Mutating a minibinder against an Activator of Hsp90 ATPase 1 family protein

The surface this binder covers is mostly loop, with helices along one side. It mixes prolines and aromatic rings with arginine, lysine and histidine side chains. The target is an Activator of Hsp90 ATPase 1 family protein, possibly just one domain of it, and the binder has 82 residues. All the structures here are computed, so read every effect on binding as a prediction, not a measurement.

Target sequence: MSAAVMVGITLDVEPEEAFRLFTEEVDVWWQRGPKFRFRPRAHGTMKFEPGEGGRLVEIYDEAKGDLYEVGRILVWEPGHRLVFEWRGPNFREGQVTEVELKFKAVDAGTRITLEHRGWETLPQDHPARHGLSDRAFLTMQGGWWEEQLVAMRGKVGREGR

Starting binder: SEEEIEEIEKDPELARKYLKDYVRPSPAGQAYEFITDKKILQLFVRLAAPDLNGEDESGFTPEEKKLLDKAMAKAYEEYIKQ

The predicted pose of the binder on its target:
Amino acid sequence: MSAAVMVGITLDVEPEEAFRLFTEEVDVWWQRGPKFRFRPRAHGTMKFEPGEGGRLVEIYDEAKGDLYEVGRILVWEPGHRLVFEWRGPNFREGQVTEVELKFKAVDAGTRITLEHRGWETLPQDHPARHGLSDRAFLTMQGGWWEEQLVAMRGKVGREGR
Amino acid sequence: SEEEIEEIEKDPELARKYLKDYVRPSPAGQAYEFITDKKILQLFVRLAAPDLNGEDESGFTPEEKKLLDKAMAKAYEEYIKQ
């Protein structure tokens, strides 16, 4: 069985706006703290550099070039699809995962589905697997993403007013 | 509960387990395993308990926040070497 996380959420906005919120406002909704950010307590700014070949980064000091690169953007289709690479701080060469978001118009707004795949590129004893079986890890990682998507939906409600 | 948190912070091994479980899964979740100072662990346990994502630091002095920042930076450097 492939090592993939699958979660989803519905936002009450059109697909192009859902895409914009996910990308352009990532620092607003991506939760802070050691559970969610890439350098715990470093208080960085999350940013998508738009377009294929751009990056998802967390910036700590732009003048010094001090940032964490989460991964490169592989697909950038506003209102439809976003794919970017994801690597943790101790991933080695050849160890990379992918996050894919799909945005689909539905009666209530936009259904966003998220797939986080490629965890099989990491050995099961890799520190980023947290000592868990594949199933337990994917379940916990799914909960992690679900918390993030719920946080985004809450931020849209307040700001989308 | 407050009683449960006080019990956890008295024992460094319970504190490390609690923090590890709190941040799992996360991009840098196991970095807490490299914190050795008991007082620093107590501060992290109290931070995690009232705020699952670590955003509410209103109960900490500026000095305590600086200690947490320094301790985590050192632990993170050790973690990324794994």

Each candidate is made from, and compared with, the reference, meaning the best design so far. Mutations are always in the binder.

Candidate 1. Modeling suggests that, with p.Ser26Ile, the binder loses affinity. Binder Ser26 sits in a loop against target Lys35, and the isoleucine version cannot be placed reliably on the target. A branched, hydrophobic side chain may suit this polar spot poorly, though there are no new contacts to check that against. The starting design remains the reference.

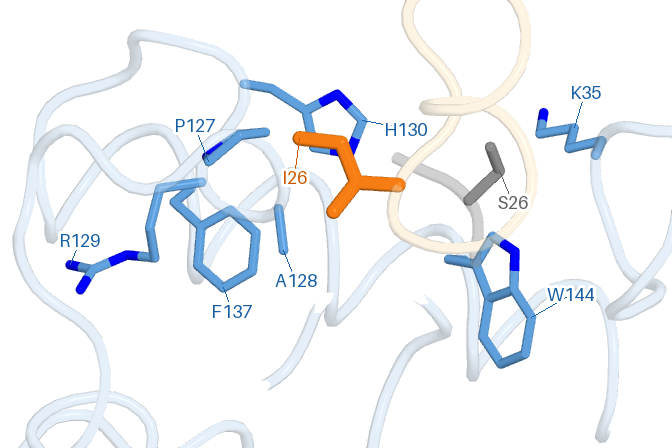
Close-up of p.Ser26Ile laid onto the earlier pose near target Lys35 and His130, with the old side chain gray, the new one orange and target residues blue. Throughout, dashed lines are the polar contacts of just the one model drawn; the text counts only contacts that most of the models share.

Candidate 2. Applying p.Lys65Leu/p.Leu68Ile yields a binder predicted to be about equivalent to the reference. Both positions are in the binder's fifth helix, facing target Arg41. Leu65 rests against that arginine where Lys65 made a backbone hydrogen bond, and Ile68 loses the steady contact Leu68 had with it. Other contacts shift too, apparently to little net effect, and neither mutation is kept.

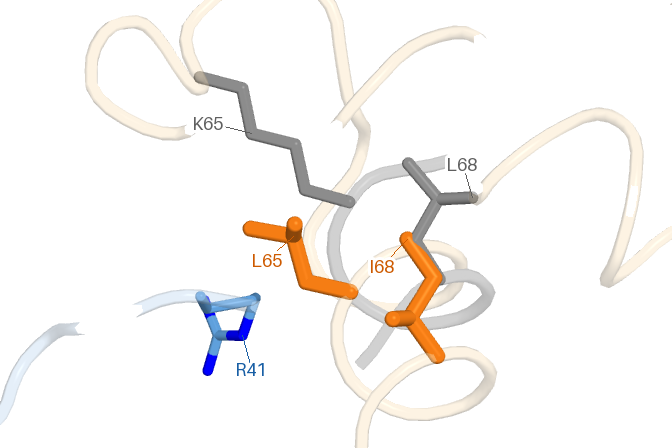
Close-up of p.Lys65Leu/p.Leu68Ile beside target Arg41.

Candidate 3. For p.Leu52Val/p.Asp69Ala, the computed result is worse than the reference, and no dependable complex emerges. Binder Leu52 is a loop residue without lasting target contact, whereas Asp69, in the fifth helix, forms a salt bridge with target Arg41. Alanine cannot supply that charge, which is the likelier explanation, but the pair does not isolate it. Both are dropped.

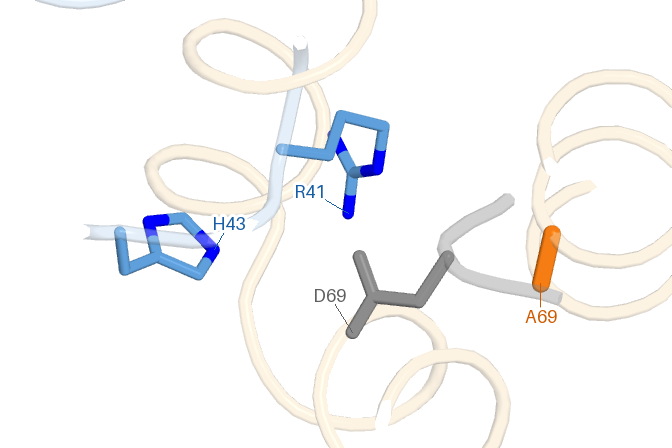
Close-up of p.Asp69Ala laid onto the earlier pose, with target Arg41 and His43.

Candidate 4. Once p.Ser26Glu is introduced, the binder is predicted to be neither tighter nor weaker. Glu26 lies against target Lys35 much as serine does, and no salt bridge appears despite the opposite charges. Since isoleucine fares worse here, a flexible polar side chain may simply be easier to accommodate. Serine stays.

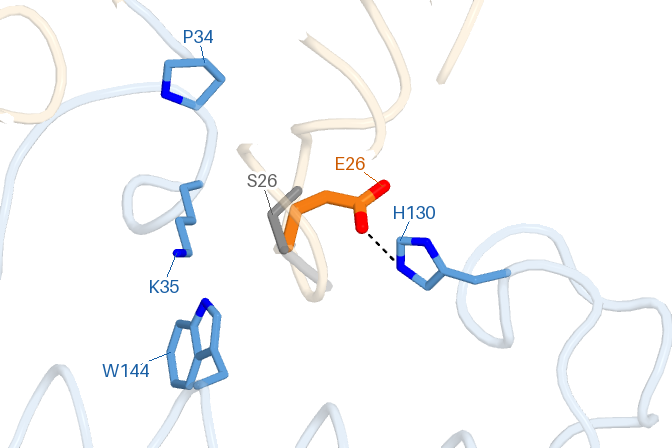
Close-up of p.Ser26Glu with target Pro34, Lys35, His130 and Trp144.

Candidate 5. As for p.Glu55Arg/p.Glu57Asp, expect binding much like that of the reference. Binder loop residue Glu55 hydrogen-bonds to the backbone of target Arg32. Arg55 still touches that residue, and adds hydrogen bonds to target Gln31 and Gly33, contact with Phe36 and a salt bridge to Glu147. Meanwhile the shorter Asp57 loses Glu57's salt bridge to target Arg41 and only grazes His43. Gains and losses may cancel, and the reference is unchanged.

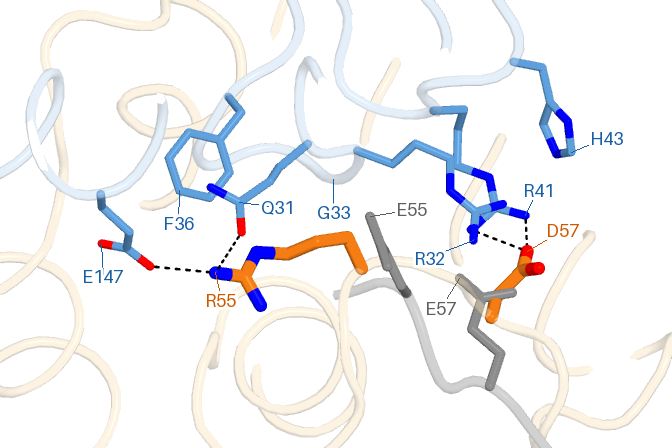
Close-up of p.Glu55Arg/p.Glu57Asp with target Gln31, Arg32, Arg41 and Glu147.

Candidate 6. The model indicates that, with p.Arg24Lys, the binder gains affinity. Binder Arg24 lies in a loop against target His130, Leu132 and Met140. Lysine keeps His130 and Met140, and nearby binder Ser26 gains a backbone hydrogen bond to His130. Perhaps the slimmer side chain lets the loop settle while still offering a long hydrocarbon stem to this patch. This candidate becomes the reference.

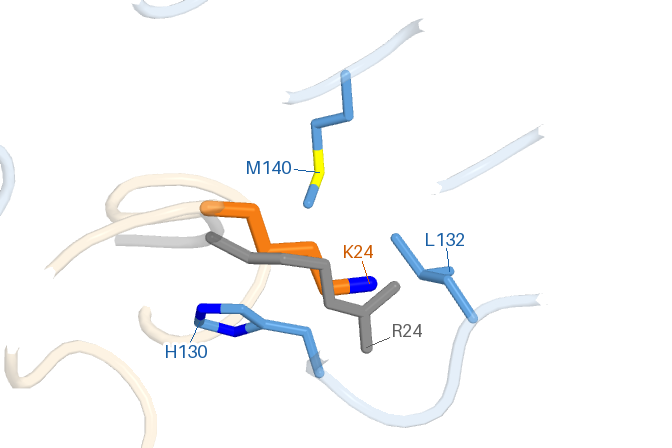
Close-up of p.Arg24Lys with target His130, Leu132 and Met140.

Candidate 7. Making p.Gln30Phe/p.Asp69Trp yields a far looser binder in the prediction, with no trustworthy binding geometry. Binder Gln30, in the third helix, had touched target Pro127 and His130, and Asp69 had paired with target Arg41. Both polar residues give way to large rings, so crowding or the lost charge could be responsible. Neither mutation is retained.

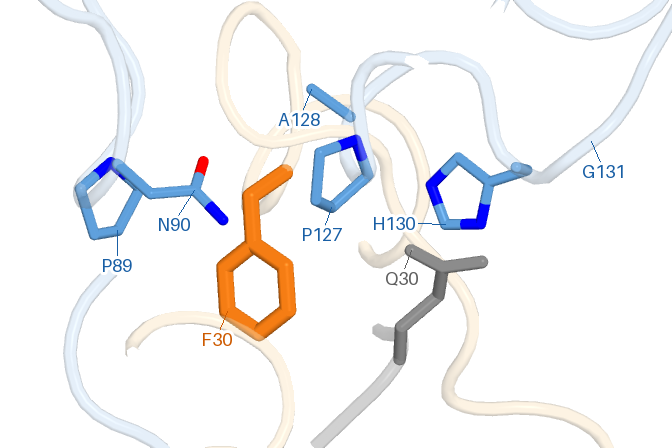
Close-up of p.Gln30Phe laid onto the earlier pose near target Pro127 and His130.

Candidate 8. With p.Pro27Leu/p.Gly29Arg, the computed outcome is far worse than the reference. Binder loop residue Pro27 had nestled against target Phe36 and Phe38, while Gly29, in the third helix, had no consistent contact. The mutant finds no convincing position on the target. Proline and glycine both strongly influence backbone shape, so either replacement might distort this turn. Both are discarded.

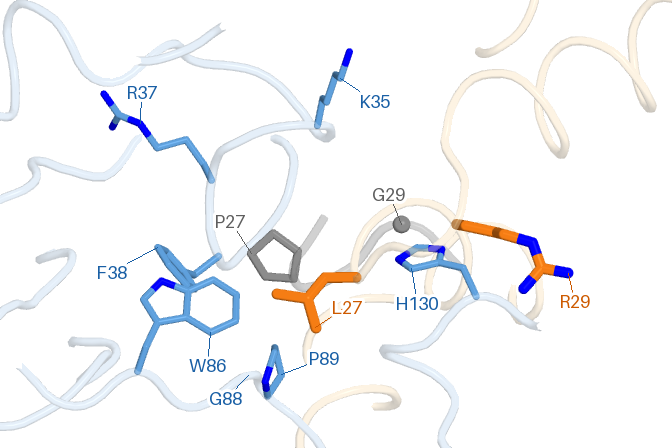
Close-up of p.Pro27Leu/p.Gly29Arg laid onto the earlier pose near target Arg37, Phe38 and Trp86.

Candidate 9. After p.Tyr32Leu/p.Tyr76Phe goes in, the binder is predicted to become much tighter. In the third helix, Leu32 only brushes target Pro34, which Tyr32 had leaned on. In the fifth, Phe76 keeps tyrosine's contacts with target Arg39, Pro40 and Pro89 but gives up its hydrogen bond to the Phe38 backbone. Binder Tyr22 now reaches target Lys35, and binder Ala28 reaches Phe38 and Pro89. Trimming the two side chains may let the surfaces fit more closely, though the credit cannot be divided. Both enter the reference.

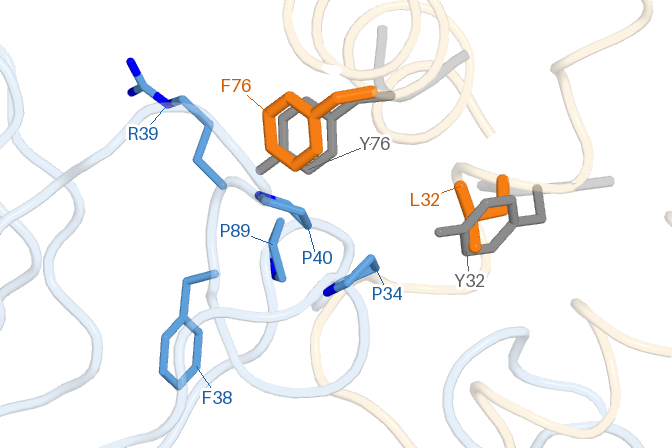
Close-up of p.Tyr32Leu/p.Tyr76Phe with target Pro34, Phe38, Arg39, Pro40 and Pro89.

Candidate 10. In the case of p.Val23Gly/p.Phe76Tyr, expect much looser binding. Binder position 23, in the second helix, has only marginal target contact with either residue. Tyr76 recovers its hydrogen bond to the target Phe38 backbone, but binder Ala28 leaves target Pro89 and binder Asp69 leaves His43. That fits a preference for phenylalanine at 76, although glycine could also destabilize the helix. The reference stands.

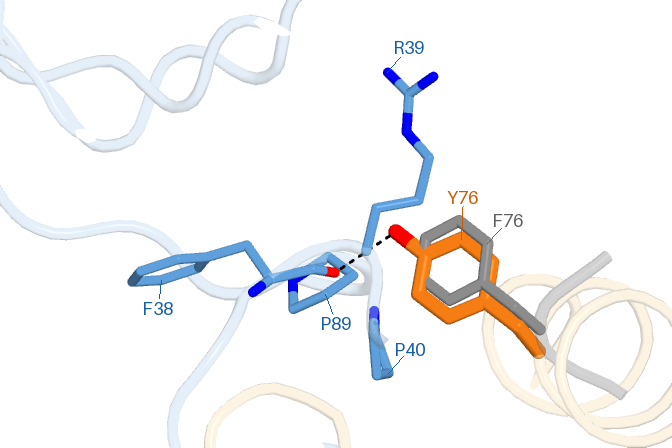
Close-up of p.Phe76Tyr with target Phe38, Arg39, Pro40 and Pro89.

Candidate 11. Modeling suggests that, with p.Tyr22Phe/p.Phe44Trp, the binder loses much of its affinity, and its placement becomes uncertain. Binder Tyr22, in the second helix, had contacted target Lys35, and Phe44, in the fourth, had touched target Pro34 and Arg41. One mutation removes a hydroxyl and the other enlarges a ring. The contacts do not show which matters, and neither is kept.

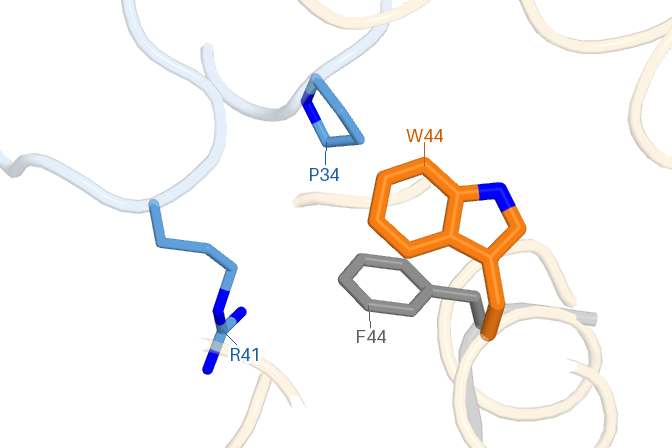
Close-up of p.Phe44Trp with target Pro34 and Arg41.

Candidate 12. On its own, p.Leu68Glu yields a binder predicted to be far looser. Leucine sits against target Arg41, whereas glutamate only skims Pro40, Arg41 and Ala42 and forms no salt bridge. Binder Phe44 also loses Arg41, and binder Asn53 loses its hydrogen bond to target Glu147. Isoleucine was tolerated in an earlier pair, so hydrophobic character probably counts for more here than an opposite charge. Leu68 stays.

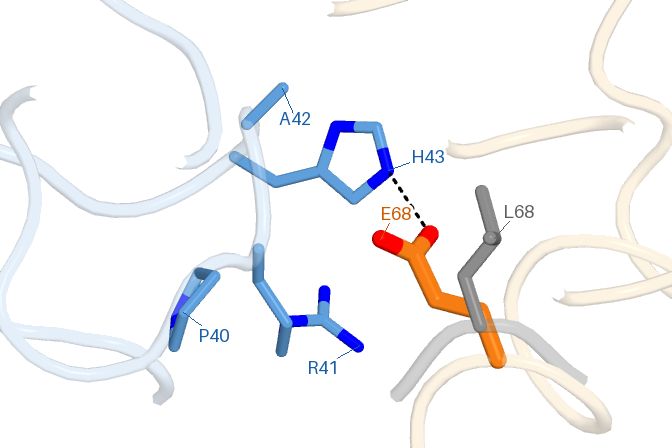
Close-up of p.Leu68Glu near target Pro40 and Arg41, with the old binder laid onto the new pose.

Candidate 13. For p.Lys65Tyr, the computed result is far worse than the reference, without a credible docked arrangement. By now binder Lys65 makes only glancing contact with target Arg41, and leucine was tolerated here in an earlier pair. The rigid ring may be too bulky, but the contacts alone do not explain so large a drop. Lysine stays.

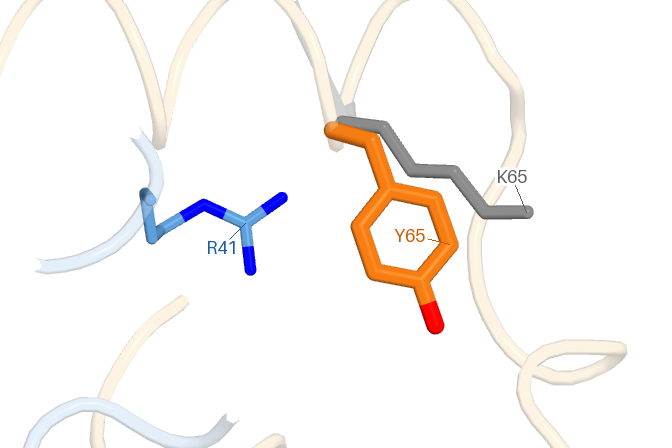
Close-up of p.Lys65Tyr laid onto the earlier pose beside target Arg41.

Candidate 14. Once p.Ser26Asp is introduced, the binder is predicted to be much weaker and can no longer be positioned with confidence. Ser26 had touched target Lys35 and made a backbone hydrogen bond to His130. Glutamate was neutral in the starting design, so charge alone is an unlikely cause. Aspartate and isoleucine both branch nearer the backbone, which this loop may not tolerate. The mutation is dropped.

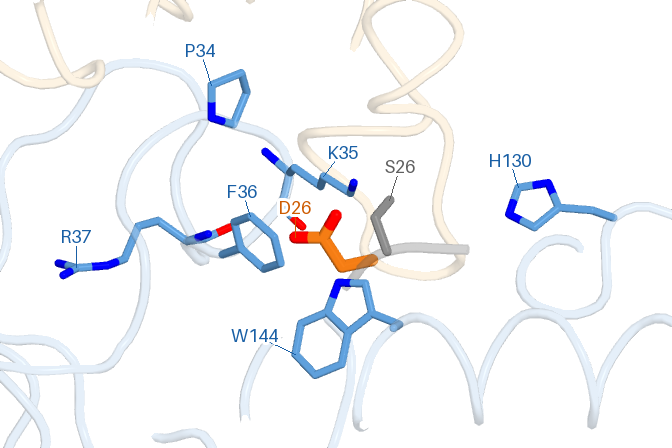
Close-up of p.Ser26Asp with target Pro34, Lys35, Arg37 and His130.

Candidate 15. Regarding p.Glu55Leu, expect the binder to hold the target far more loosely. In the reference, Glu55 touches target Gln31, hydrogen-bonds to the Arg32 and Gly33 backbone and forms a salt bridge with Lys155. Leucine manages only a slight touch on Gly33, and binder Asn53 and Asp69 lose their bonds to target Glu147 and His43. Given that arginine was tolerated in a pair, the site seems to need a long polar side chain of either charge. Glu55 stays.

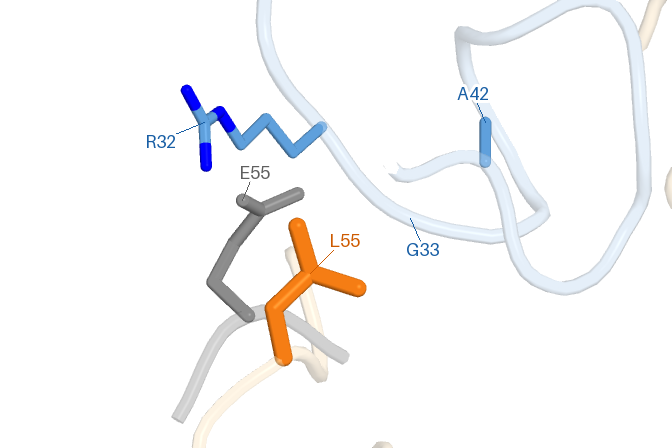
Close-up of p.Glu55Leu near target Arg32 and Gly33, with the old binder laid onto the new pose.

Candidate 16. The model indicates that, with p.Glu55Ile/p.Tyr79Ala, the binder suffers a large loss of affinity and has no well-defined bound position. Isoleucine cannot make Glu55's polar side-chain contacts, and alanine removes the fifth-helix tyrosine that lay against target Asn90 and hydrogen-bonded to it. The leucine result suggests position 55 could suffice to explain this, leaving Tyr79's contribution unknown. Both are rejected.

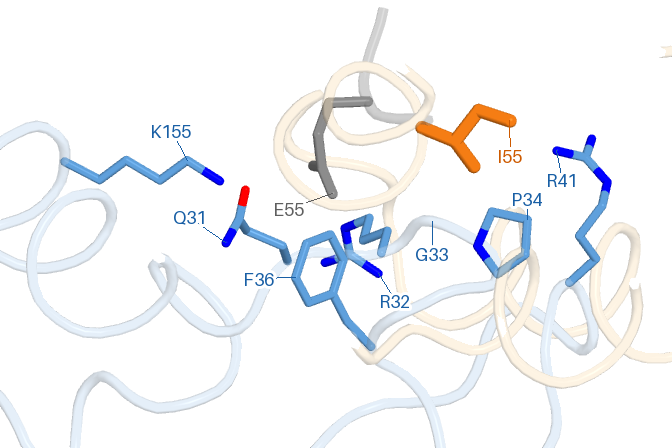
Close-up of p.Glu55Ile laid onto the earlier pose near target Gln31, Arg32, Gly33 and Lys155.

Candidate 17. Applying p.Lys24Asn yields a far looser binder by prediction, and the modeled complex is unreliable. In this reference, binder Lys24 stretches across target His130, Leu132 and Met140. Arginine also reaches that patch, so the short, neutral asparagine plausibly lacks the necessary length, the positive charge or both. Lys24 is retained.

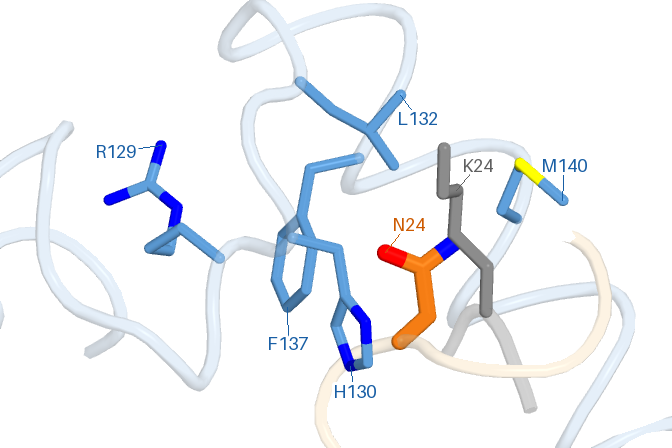
Close-up of p.Lys24Asn laid onto the earlier pose near target His130, Leu132 and Met140.

Candidate 18. With p.Pro25Gly/p.Ala28Gly, the computed outcome is better than the reference. Binder Pro25 had rested on target Met140, Gln141 and Trp144, whereas Gly25 uses its backbone to hydrogen-bond to His130 and Gln141. Ala28 had touched target Phe38, Pro40 and Pro89, whereas Gly28 bonds backbone to backbone with Arg37. Binder Ser26 trades its His130 bond for bonds to the target Pro34 and Lys35 backbone. Together the glycines may let the loop lie closer, and both are carried forward.

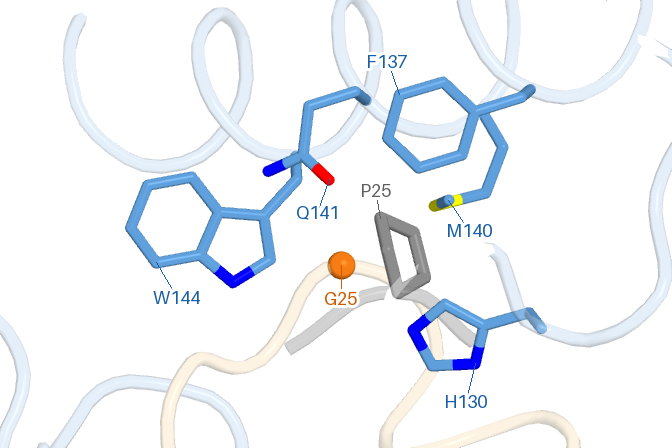
Close-up of p.Pro25Gly with target His130, Met140, Gln141 and Trp144.

That makes candidate 18 the best design overall. It carries p.Arg24Lys/p.Pro25Gly/p.Ala28Gly/p.Tyr32Leu/p.Tyr76Phe, has a confidently modeled interface and is predicted to bind far better than the starting design.

Final binder: SEEEIEEIEKDPELARKYLKDYVKGSPGGQALEFITDKKILQLFVRLAAPDLNGEDESGFTPEEKKLLDKAMAKAFEEYIKQ

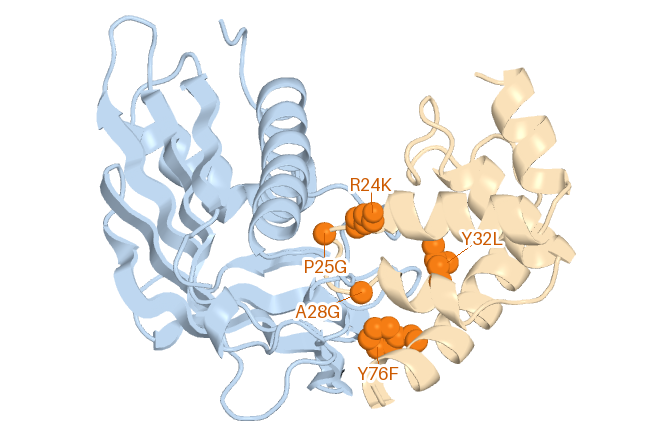
The whole final complex, with the target pale blue, the binder pale orange and the side chains that differ from the start as orange spheres.

So what does this target want? The predictions favor a close-fitting binder loop at positions 24 to 28. That means lysine at 24 against target His130 and Met140, a small serine at 26, and glycines at 25 and 28, tested only together, making backbone hydrogen bonds. Between them, Pro27 meets the target aromatics Phe36, Phe38, Trp86 and Trp144.

Around target Arg41, the favored design combines salt bridges from binder Glu57 and Asp69 with hydrophobic contact from Leu68 and Met72. Further along, binder Phe76, favored together with Leu32, covers target Pro40 and Pro89, and Tyr79 sits by Asn90. Binder position 55 appears to need a long, hydrogen-bonding side chain for the target's Gln31 to Gly33 loop.

The predictions argue against asparagine at binder position 24, isoleucine or aspartate at 26, aliphatic residues at 55, tyrosine at 65 and glutamate at 68. Replacing Pro27 or Asp69 also looks risky, though that evidence comes only from paired mutations. Above all, a positive target residue nearby is not enough reason to add an acid, since none of those placed beside Lys35 or Arg41 improves predicted binding.